# Mutating a minibinder against an archaeal cold-shock domain protein

The target is an archaeal protein containing a cold-shock domain (CSD), a small β-barrel fold.

Target sequence: MEGTVKWFSRDKGYGFIEGEDGKDYFVHNSALDGTFLREGDKVSFEPTETDKGVQAQNVTLLQKGSEIGTEETEASEESTEESETKEDSEEF

The site lies mainly on the target's strands, where the aromatic residues Trp7, Tyr14, Phe16 and Phe26 are bordered by Val54 and the charged Lys6, Asp11, Lys12 and Asp24. The binder, a 90-residue minibinder, meets this surface with helices 2 and 3.

Starting binder sequence: SLLMRMKRRLSSYARQMKIYINLVTEIVEEKLAKGPTAELKSIRLGLFAMRASNIDMMRKLKKGEVTKSIVRDARMMANGLKETHRKVSQ

The predicted pose of the binder on its target:
């Protein structure tokens, strides 16, 4: 099943994925193979019943949310030197 | 003094979140009692994790810890809780 990360706390190691079925699934970092999730990341996962409840397992990052579409630049530019030009838009 | 104001705000926020987590948990438990579903079991697991995180945050604030990670986690948890509440209230 594919889904989109709704939110994930790196400090606490858990979050939620909205599945393609429109349902929310709990994910713990133990289901991640050293990968970090961020809001908006596209993932593949399997909803799995465990003794603690239903959670996402076998989570694989398909696409980072920062790379989706026309990707939005998150850094506010205040620095002046930049040799690598990838800025496609700057907010104010 | 700025840190003391931020600590007070975060502590008040954490207490409000505690009440809200408990409210949403009651809704979820009531729905589970009427008809368990995979989604409700997954949501409940997330609420238990949020409750534990909130308790830990309150303990850190009591000790005077005010960090960027605490602010970020509070914001993330509040947003996640609001979304969960909306979903289980439909």
């Amino acid at each position: 099943m594919e889904g989109t990360v709704k939110w994930f706390s790196r400090d606490k190691g858990y979050g939620f994925i909205e599945g393609e079925d429109g349902k929310d699934y709990f994910v713990h970092n133990s289901a991640l193979d050293g990968t970090f999730l961020r809001e908006g990341d596209k993932v593949s996962f399997e909803p799995t019943e465990t003794d603690k409840g239903v959670q996402a397992q076998n989570v694989t990052l398909l696409q980072k949310g920062s790379e989706i579409g026309t990707e939005e630049t998150e850094a506010s530019e205040e620095s002046t030197e930049e040799s690598e030009t990838k800025e496609d838009s700057e907010e104010f | 003094s700025l840190l003391m104001r931020m600590k007070r705000r975060l502590s008040s926020y954490a207490r409000q979140m505690k009440i809200y987590i408990n409210l949403v948990t009651e809704i979820v438990e009531e729905k589970l009692a009427k008809g368990p579903t995979a989604e409700l079991k997954s949501i409940r697991l997330g609420l238990f994790a949020m409750r534990a995180s909130n308790i830990d945050m309150m303990r850190k604030l009591k000790k005077g810890e005010v960090t960027k990670s605490i602010v970020r986690d509070a914001r993330m948890m509040a947003n996640g809780l609001k979304e969960t509440h909306r979903k289980v209230s439909q």

All structures and binding effects described here are computed, not measured. Each variant is made from, and compared with, the best design so far, called the current lead. Residues belong to the binder unless identified as the target's.

## Variant 1: Leu45→Val and Ala49→Glu

In helix 2, Leu45 rests against target Phe26, Lys52 and Gly53, and Ala49 against target Tyr14 and Phe26. Is the effect of this pair on affinity enhancing, neutral or detrimental?

Prediction: Enhancing, and this becomes the current lead. Val45 keeps leucine's partners and adds target Gln55, while Glu49 still meets both rings. The longer glutamate may cover them better, though this comparison cannot separate the mutations.

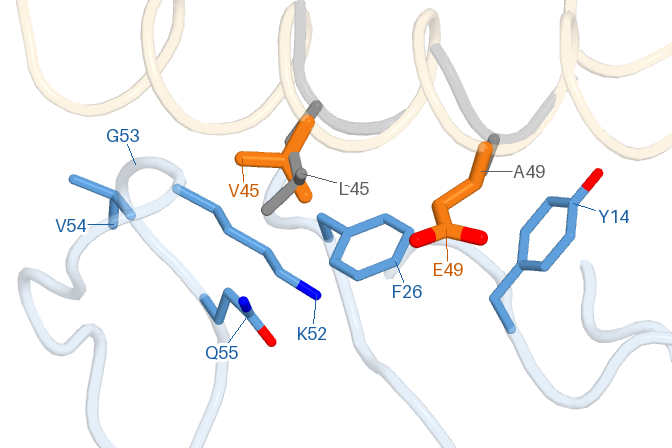
Leu45→Val and Ala49→Glu near target Tyr14, Phe26 and Lys52, with old side chains gray, new ones orange and target residues blue. Dashes in these pictures mark polar contacts in a single prediction; the description keeps to bonds found in a majority of the models.

## Variant 2: Ser42→Ile and Ser53→Met

Ser42, in helix 2, touches target Tyr25 and Val54 and hydrogen-bonds to the backbone of target Phe26 and Val54. Further along, Ser53 touches target Lys12 and hydrogen-bonds to target Tyr14. Do these mutations strengthen binding?

Prediction: No, binding gets much weaker, and no reliable pose emerges. Both small hydroxyl-bearing side chains become larger and nonpolar, so crowding or lost hydrogen bonds at either could be responsible.

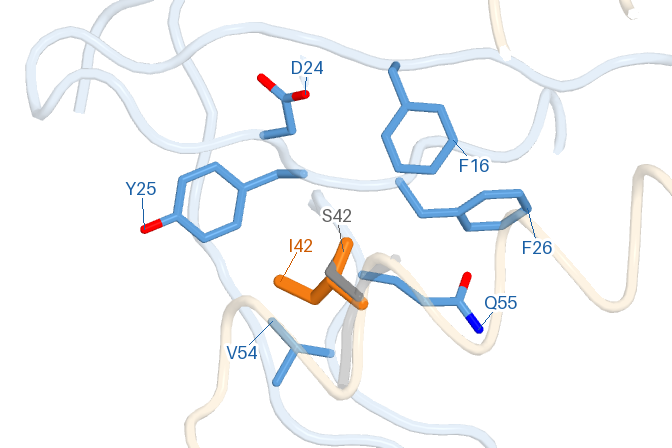
Ser42→Ile, overlaid on the earlier pose, near target Tyr25, Phe26 and Val54.

## Variant 3: Ser53→Glu

Ser53, the neighbour of target Lys12 and Tyr14, now changes alone. Is glutamate a favourable change for binding?

Prediction: Yes, favourable, and it is carried forward. Glu53 trades the hydrogen bond to target Tyr14 for a salt bridge with target Lys12. The binder shifts, bringing Met77 against target Trp7 and Tyr14 and letting Thr84 hydrogen-bond to target Asp24. Both the charge pairing and the new seating may contribute.

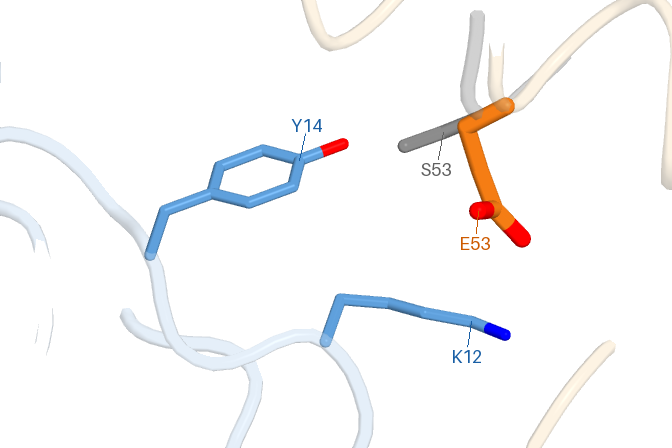
Ser53→Glu near target Lys12 and Tyr14, with the old binder overlaid on the new pose.

## Variant 4: Arg8→Pro, Glu53→Lys and Asp73→Arg

Arg8 in helix 1 only grazes target Phe92, and Glu53 pairs with target Lys12. Asp73 in helix 3 hydrogen-bonds to target Ser9, close to target Asp11. Gain, loss or wash?

Prediction: A large loss, with no dependable model of the complex. Proline may break helix 1, and the new positive charges may repel target Lys12.

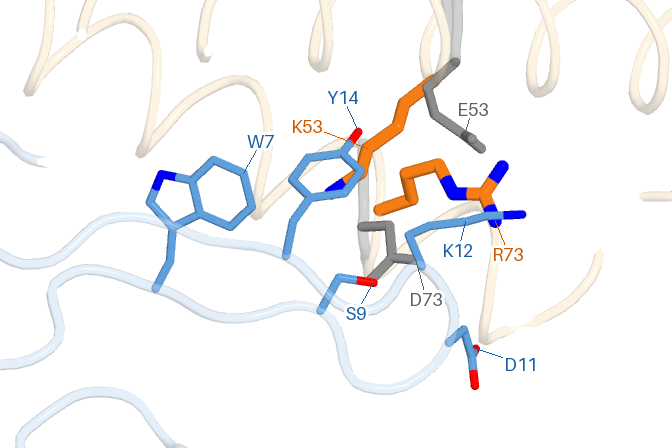
Asp73→Arg and Glu53→Lys, overlaid on the earlier pose, near target Ser9, Asp11 and Lys12.

## Variant 5: Arg9→Glu and Met76→Lys

Arg9 in helix 1 touches target Glu84 and hydrogen-bonds to its backbone. Met76 in helix 3 lies against target Trp7 and Ser9. Does this variant gain or lose affinity?

Prediction: It loses a great deal, and the binder cannot be placed with confidence. Glu9 may repel the target's acidic tail, while Lys76 may bury a charge where methionine covers a ring.

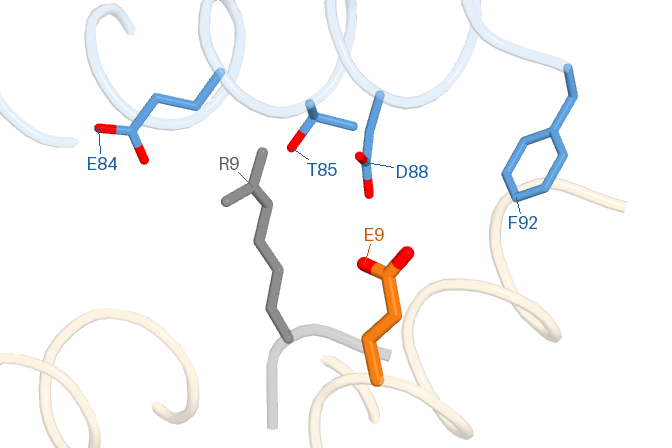
Arg9→Glu, overlaid on the earlier pose, near target Glu84, Thr85 and Asp88.

## Variant 6: Val45→Leu

In the current lead, Val45 contacts target Phe26, Lys52 and Gly53. How does restoring leucine alter the interaction?

Prediction: It leaves the interaction about the same, so valine stays. Leu45 also reaches target Gln55, while binder Glu49 loses a salt bridge with target Lys52. This hints that Ala49→Glu matters more in variant 1, although the pose has since changed.

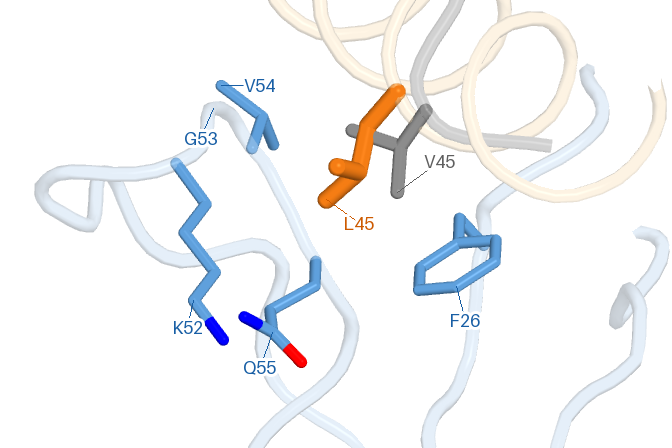
Val45→Leu near target Phe26, Lys52 and Gln55.

## Variant 7: Val45→Ile

Isoleucine adds one carbon to the valine facing target Phe26, Lys52 and Gly53. Is that enhancing, neutral or detrimental?

Prediction: Neutral, and the current lead stands. As with leucine, target Gln55 is gained and the bridge from binder Glu49 is lost. Any of these three aliphatic side chains appears to cover the patch adequately.

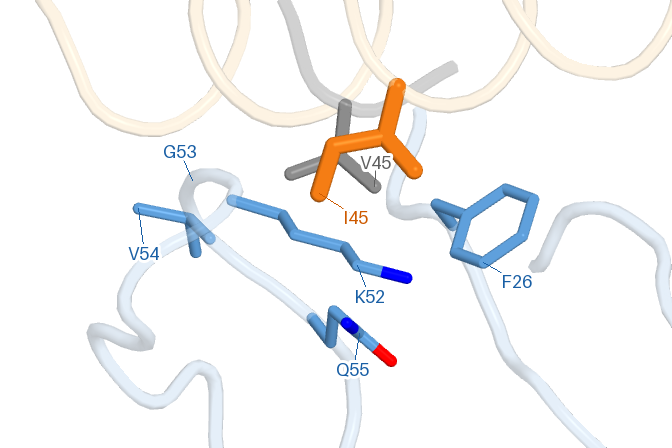
Val45→Ile near target Phe26, Gly53 and Gln55.

## Variant 8: Met50→Ile

Met50 reaches from helix 2 to target Trp7, Tyr14 and Phe16. Does isoleucine strengthen binding?

Prediction: No, binding stays about the same, and methionine remains. Ile50 touches only target Trp7, which suggests that reaching all three rings from here is unnecessary.

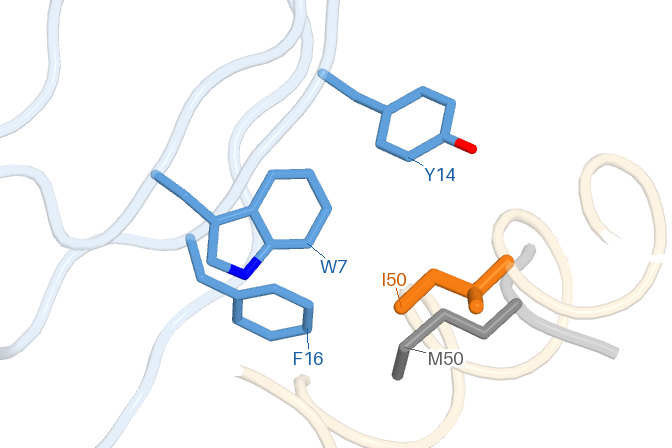
Met50→Ile beside target Trp7, Tyr14 and Phe16.

## Variant 9: Ala38→Met

Ala38, early in helix 2, touches only target Val54. Would methionine be a favourable change?

Prediction: Yes, favourable, and Met38 joins the current lead. It keeps that contact and extends to target Pro47 and Thr48, probably burying surface that alanine cannot reach. The gain comes even though binder Glu49 loses its bridge to target Lys52.

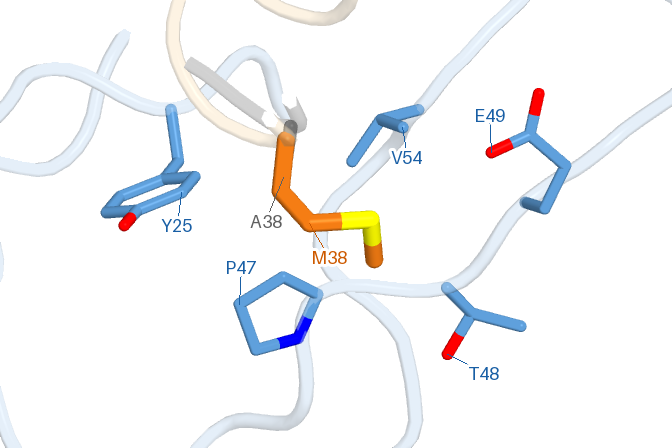
Ala38→Met near target Pro47, Thr48 and Val54.

## Variant 10: Ser42→Met, Glu49→Tyr and Glu83→Gln

Ser42 bonds to the backbone of target Phe26 and Val54, Glu49 lies on target Tyr14 and Phe26, and Glu83 in helix 3 touches target Lys6. Is this trio a gain, a loss or a wash?

Prediction: A large loss, leaving no trustworthy pose. Replacing Ser42 with something bulkier, as in variant 2, is a plausible cause, but the other mutations may share the blame.

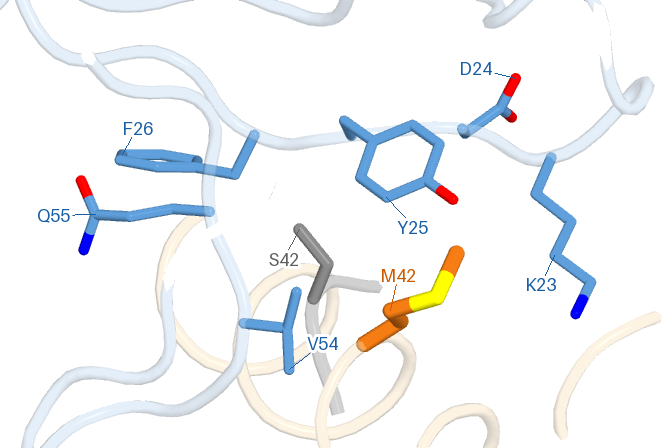
Ser42→Met near target Tyr25, Phe26 and Val54.

## Variant 11: Val24→Ala, Ala52→Glu and Glu53→Ser

Val24 in helix 1 and Ala52 in helix 2 make no lasting contact with the target, while Glu53 bridges to target Lys12. Is affinity gained or lost?

Prediction: It is gained, and all three mutations are kept. Ser53 recovers its hydrogen bond to target Tyr14. Binder Glu49 adds a backbone hydrogen bond to that tyrosine, and Glu39 regains one to the backbone of target Asp24. Neither Ala24 nor Glu52 steadily engages the target, so the contacts do not fully explain a gain that includes undoing variant 3. Glu52 might preserve useful negative charge nearby.

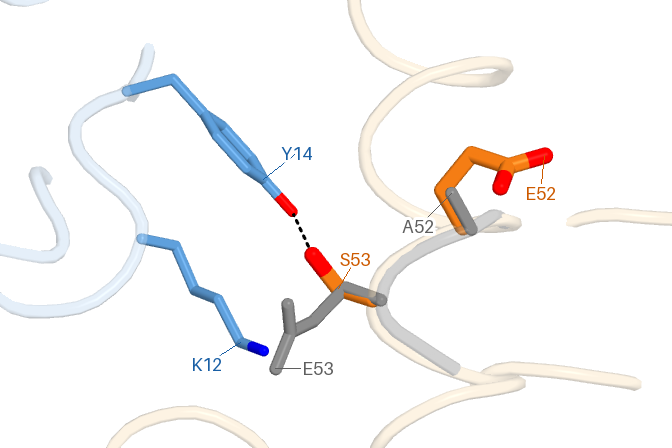
Glu53→Ser and Ala52→Glu with target Lys12 and Tyr14, the old binder overlaid on the new pose.

## Variant 12: Asp73→His and Glu83→Asp

On helix 3, Asp73 hydrogen-bonds to target Ser9, and Glu83 forms a salt bridge with target Lys6. How do these mutations alter the interaction?

Prediction: It is greatly diminished, although both bonds survive. His73 now touches target Lys12, Met77 leaves target Lys12 and Tyr14, and Asp83 sits near target Asp24. Disturbed packing or repulsion between the two aspartates could account for the loss.

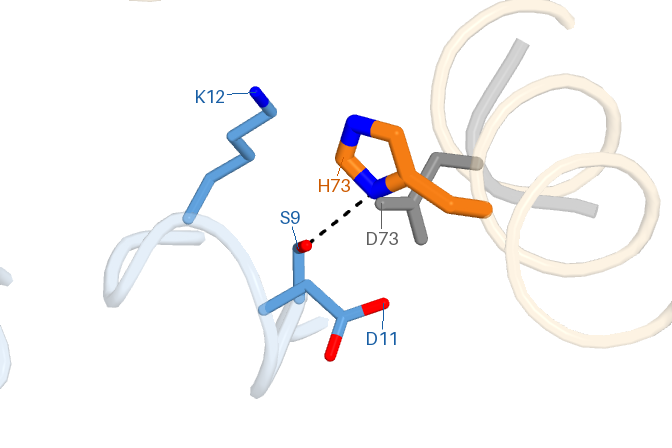
Asp73→His near target Ser9, Asp11 and Lys12.

## Variant 13: Glu39→Gln, Glu49→Tyr and Met76→Leu

Glu39 in helix 2 touches target Lys23 and bonds to the backbone of target Asp24. Glu49 meets target Tyr14, Phe26 and Lys52, and Met76 covers target Trp7, Phe8 and Ser9. Is the combined effect enhancing, neutral or detrimental?

Prediction: Detrimental. Tyr49 reaches target His28 but gives up the salt bridge to target Lys52, Gln39 drops the backbone bond, and Leu76 merely brushes target Trp7. Earlier variants tolerate losing that bridge, so thinner packing at position 76 seems a likelier cause.

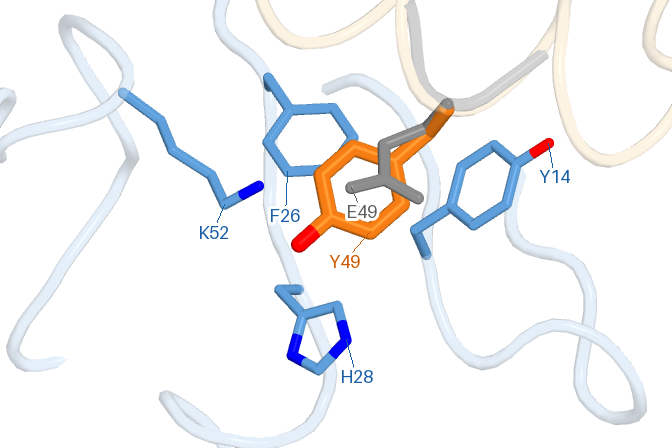
Glu49→Tyr near target Tyr14, Phe26, His28 and Lys52.

## Variant 14: Glu39→Lys, Lys68→Leu and Glu83→Asp

Glu39 engages target Lys23 and Asp24, Lys68 in helix 3 skims target Thr85, and Glu83 pairs with target Lys6. Does changing them strengthen binding?

Prediction: No, binding gets much weaker. Lys39 loses the backbone bond and sits against the positive target Lys23, Leu68 has no regular partner, and Asp83 again approaches target Asp24. Sharing Glu83→Asp with variant 12 makes that mutation suspect without isolating it.

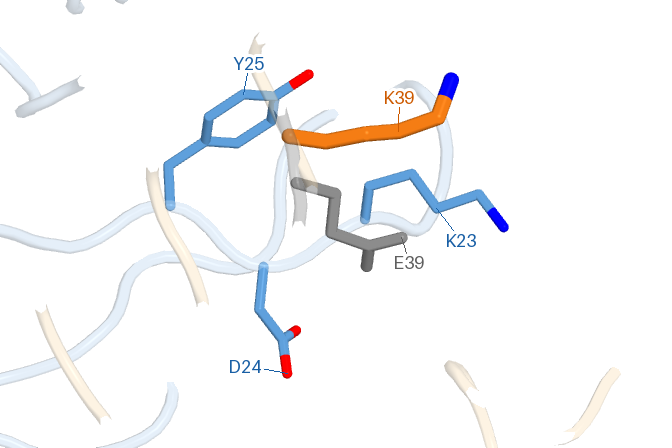
Glu39→Lys near target Lys23, Asp24 and Tyr25.

## Variant 15: Lys87→Tyr

Lys87, late in helix 3, forms a salt bridge with target Asp24 and hydrogen-bonds to the backbone of target Gly22. Is tyrosine favourable here?

Prediction: No, strongly unfavourable. Tyr87 lies against target Lys23 and Asp24 and bonds to the latter's backbone, while Glu39 loses its own bond there. A neutral ring apparently cannot replace a positive charge beside this acid.

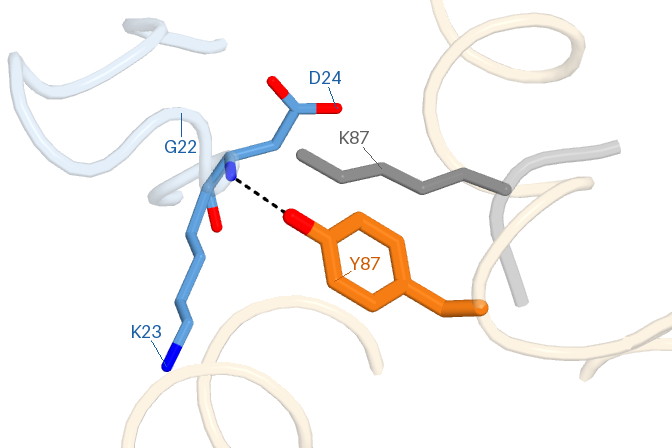
Lys87→Tyr near target Gly22, Lys23 and Asp24.

## Variant 16: Met50→Phe

In the current lead, Met50 touches target Trp7 and Tyr14. Is phenylalanine a gain, a loss or a wash?

Prediction: A large loss. Phe50 adds target Phe16, but the binder shifts and Met76 leaves target Phe8. Since isoleucine is tolerated here, the rigid ring is probably too bulky to fit without moving the helices.

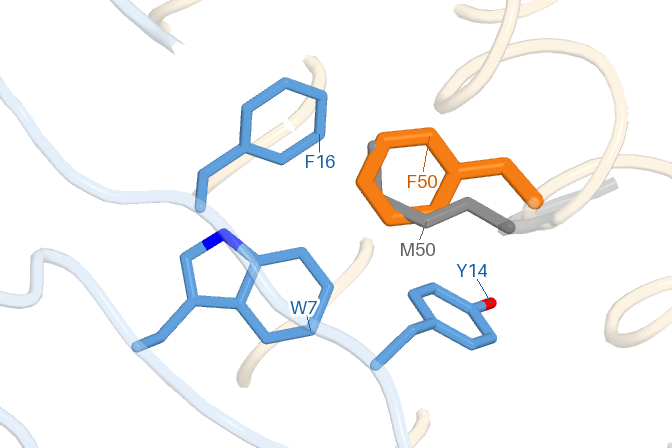
Met50→Phe beside target Trp7, Tyr14 and Phe16.

## Variant 17: Ile43→Val and Asp56→Lys

In helix 2, Ile43 lightly contacts target Phe16 and Asp24, and Asp56 forms a salt bridge with target Lys12. Does this variant gain or lose affinity?

Prediction: It loses affinity. The pose moves, Val43 stays marginal, and Lys56 finds no steady partner. The charge reversal is the more likely cause, though it is not tested alone.

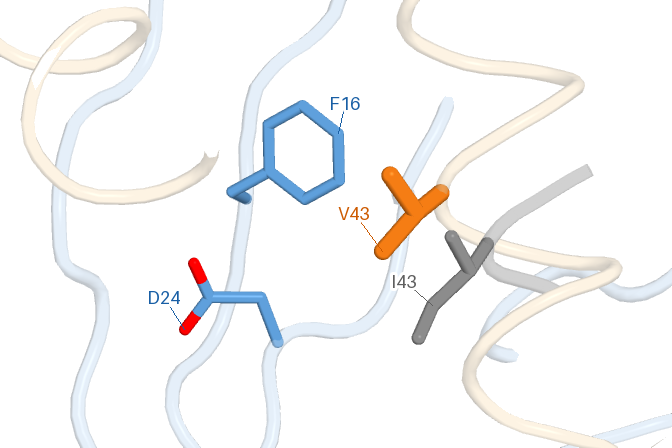
Ile43→Val near target Phe16 and Asp24.

## Variant 18: Asp73→Gln

Asp73 hydrogen-bonds to target Ser9 while lying near the like charge of target Asp11. How does neutral glutamine alter the interaction?

Prediction: It is greatly diminished. Gln73 touches target Asp11 and switches its hydrogen bond to target Lys12. The binder shifts, and both Met76 and Met77 leave target Trp7. The short aspartate seems to seat helix 3, consistent with the disturbed Met77 packing in variant 12.

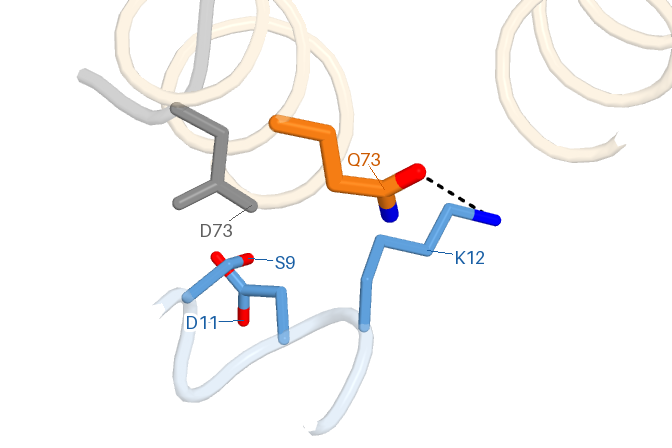
Asp73→Gln near target Ser9, Asp11 and Lys12.

## Variant 19: Leu3→Phe and Ser42→Asn

Leu3 in helix 1 has no persistent target contact, whereas Ser42 bonds to the backbone of target Phe26 and Val54. Is this pair enhancing, neutral or detrimental?

Prediction: Severely detrimental, with no convincing bound arrangement. Asparagine can form hydrogen bonds, so its size or geometry may be the problem, though an effect of Phe3 cannot be excluded.

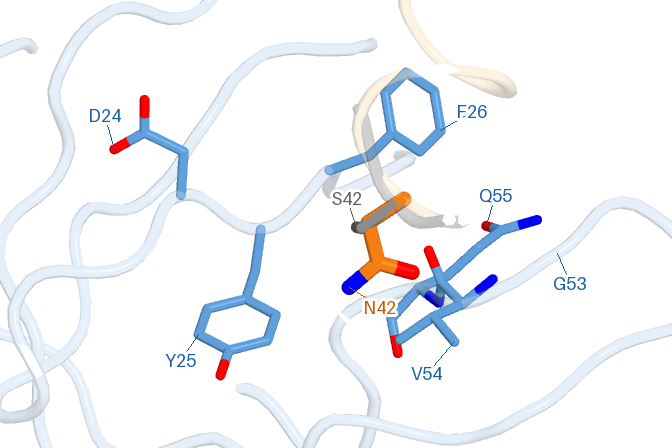
Ser42→Asn, overlaid on the earlier pose, near target Tyr25, Phe26 and Val54.

## The final design

Variant 11 is the best overall. It differs from the start by Val24→Ala, Ala38→Met, Leu45→Val, Ala49→Glu and Ala52→Glu. Its interface is modelled with confidence, and it is predicted to bind far better than the starting design.

Final binder sequence: SLLMRMKRRLSSYARQMKIYINLATEIVEEKLAKGPTMELKSIRVGLFEMRESNIDMMRKLKKGEVTKSIVRDARMMANGLKETHRKVSQ

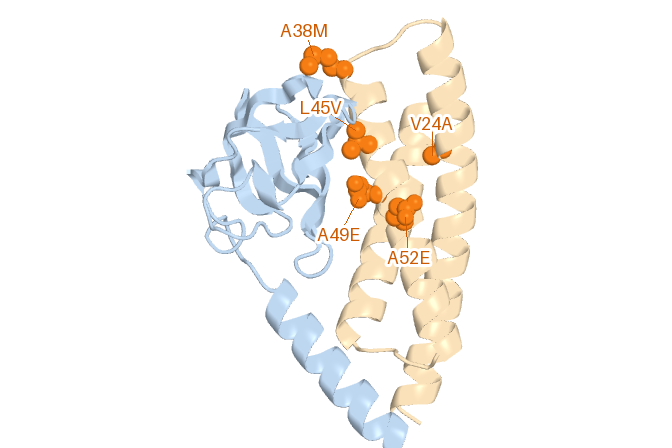
The final complex, with the target pale blue, the binder pale orange and side chains that differ from the start as orange spheres.

## What this target wants from a binder

The predictions favour nonpolar, non-aromatic side chains over the target's rings: Met50, Met76 and Met77 around target Trp7, and valine, leucine or isoleucine at position 45 against target Phe26. Met38 extends this cover to target Pro47, and binder Glu49 lies across target Tyr14 and Phe26. Position 50 accepts isoleucine but not phenylalanine, so touching more rings is no guarantee of improvement.

Around that core, they favour specific polar partners. Single mutations give the clearest support to Asp73 beside target Ser9 and Lys87 beside target Asp24. Combined mutations suggest keeping the small Ser42 against the target backbone, Glu83 by target Lys6 and Asp56 by target Lys12. Both serine and glutamate serve at position 53.

The predictions argue against replacing Asp73 or removing the charge at position 87. Less directly, they discourage enlarging position 42, shortening Glu83, exchanging Met76 for leucine or lysine, and adding positive charge near target Lys12.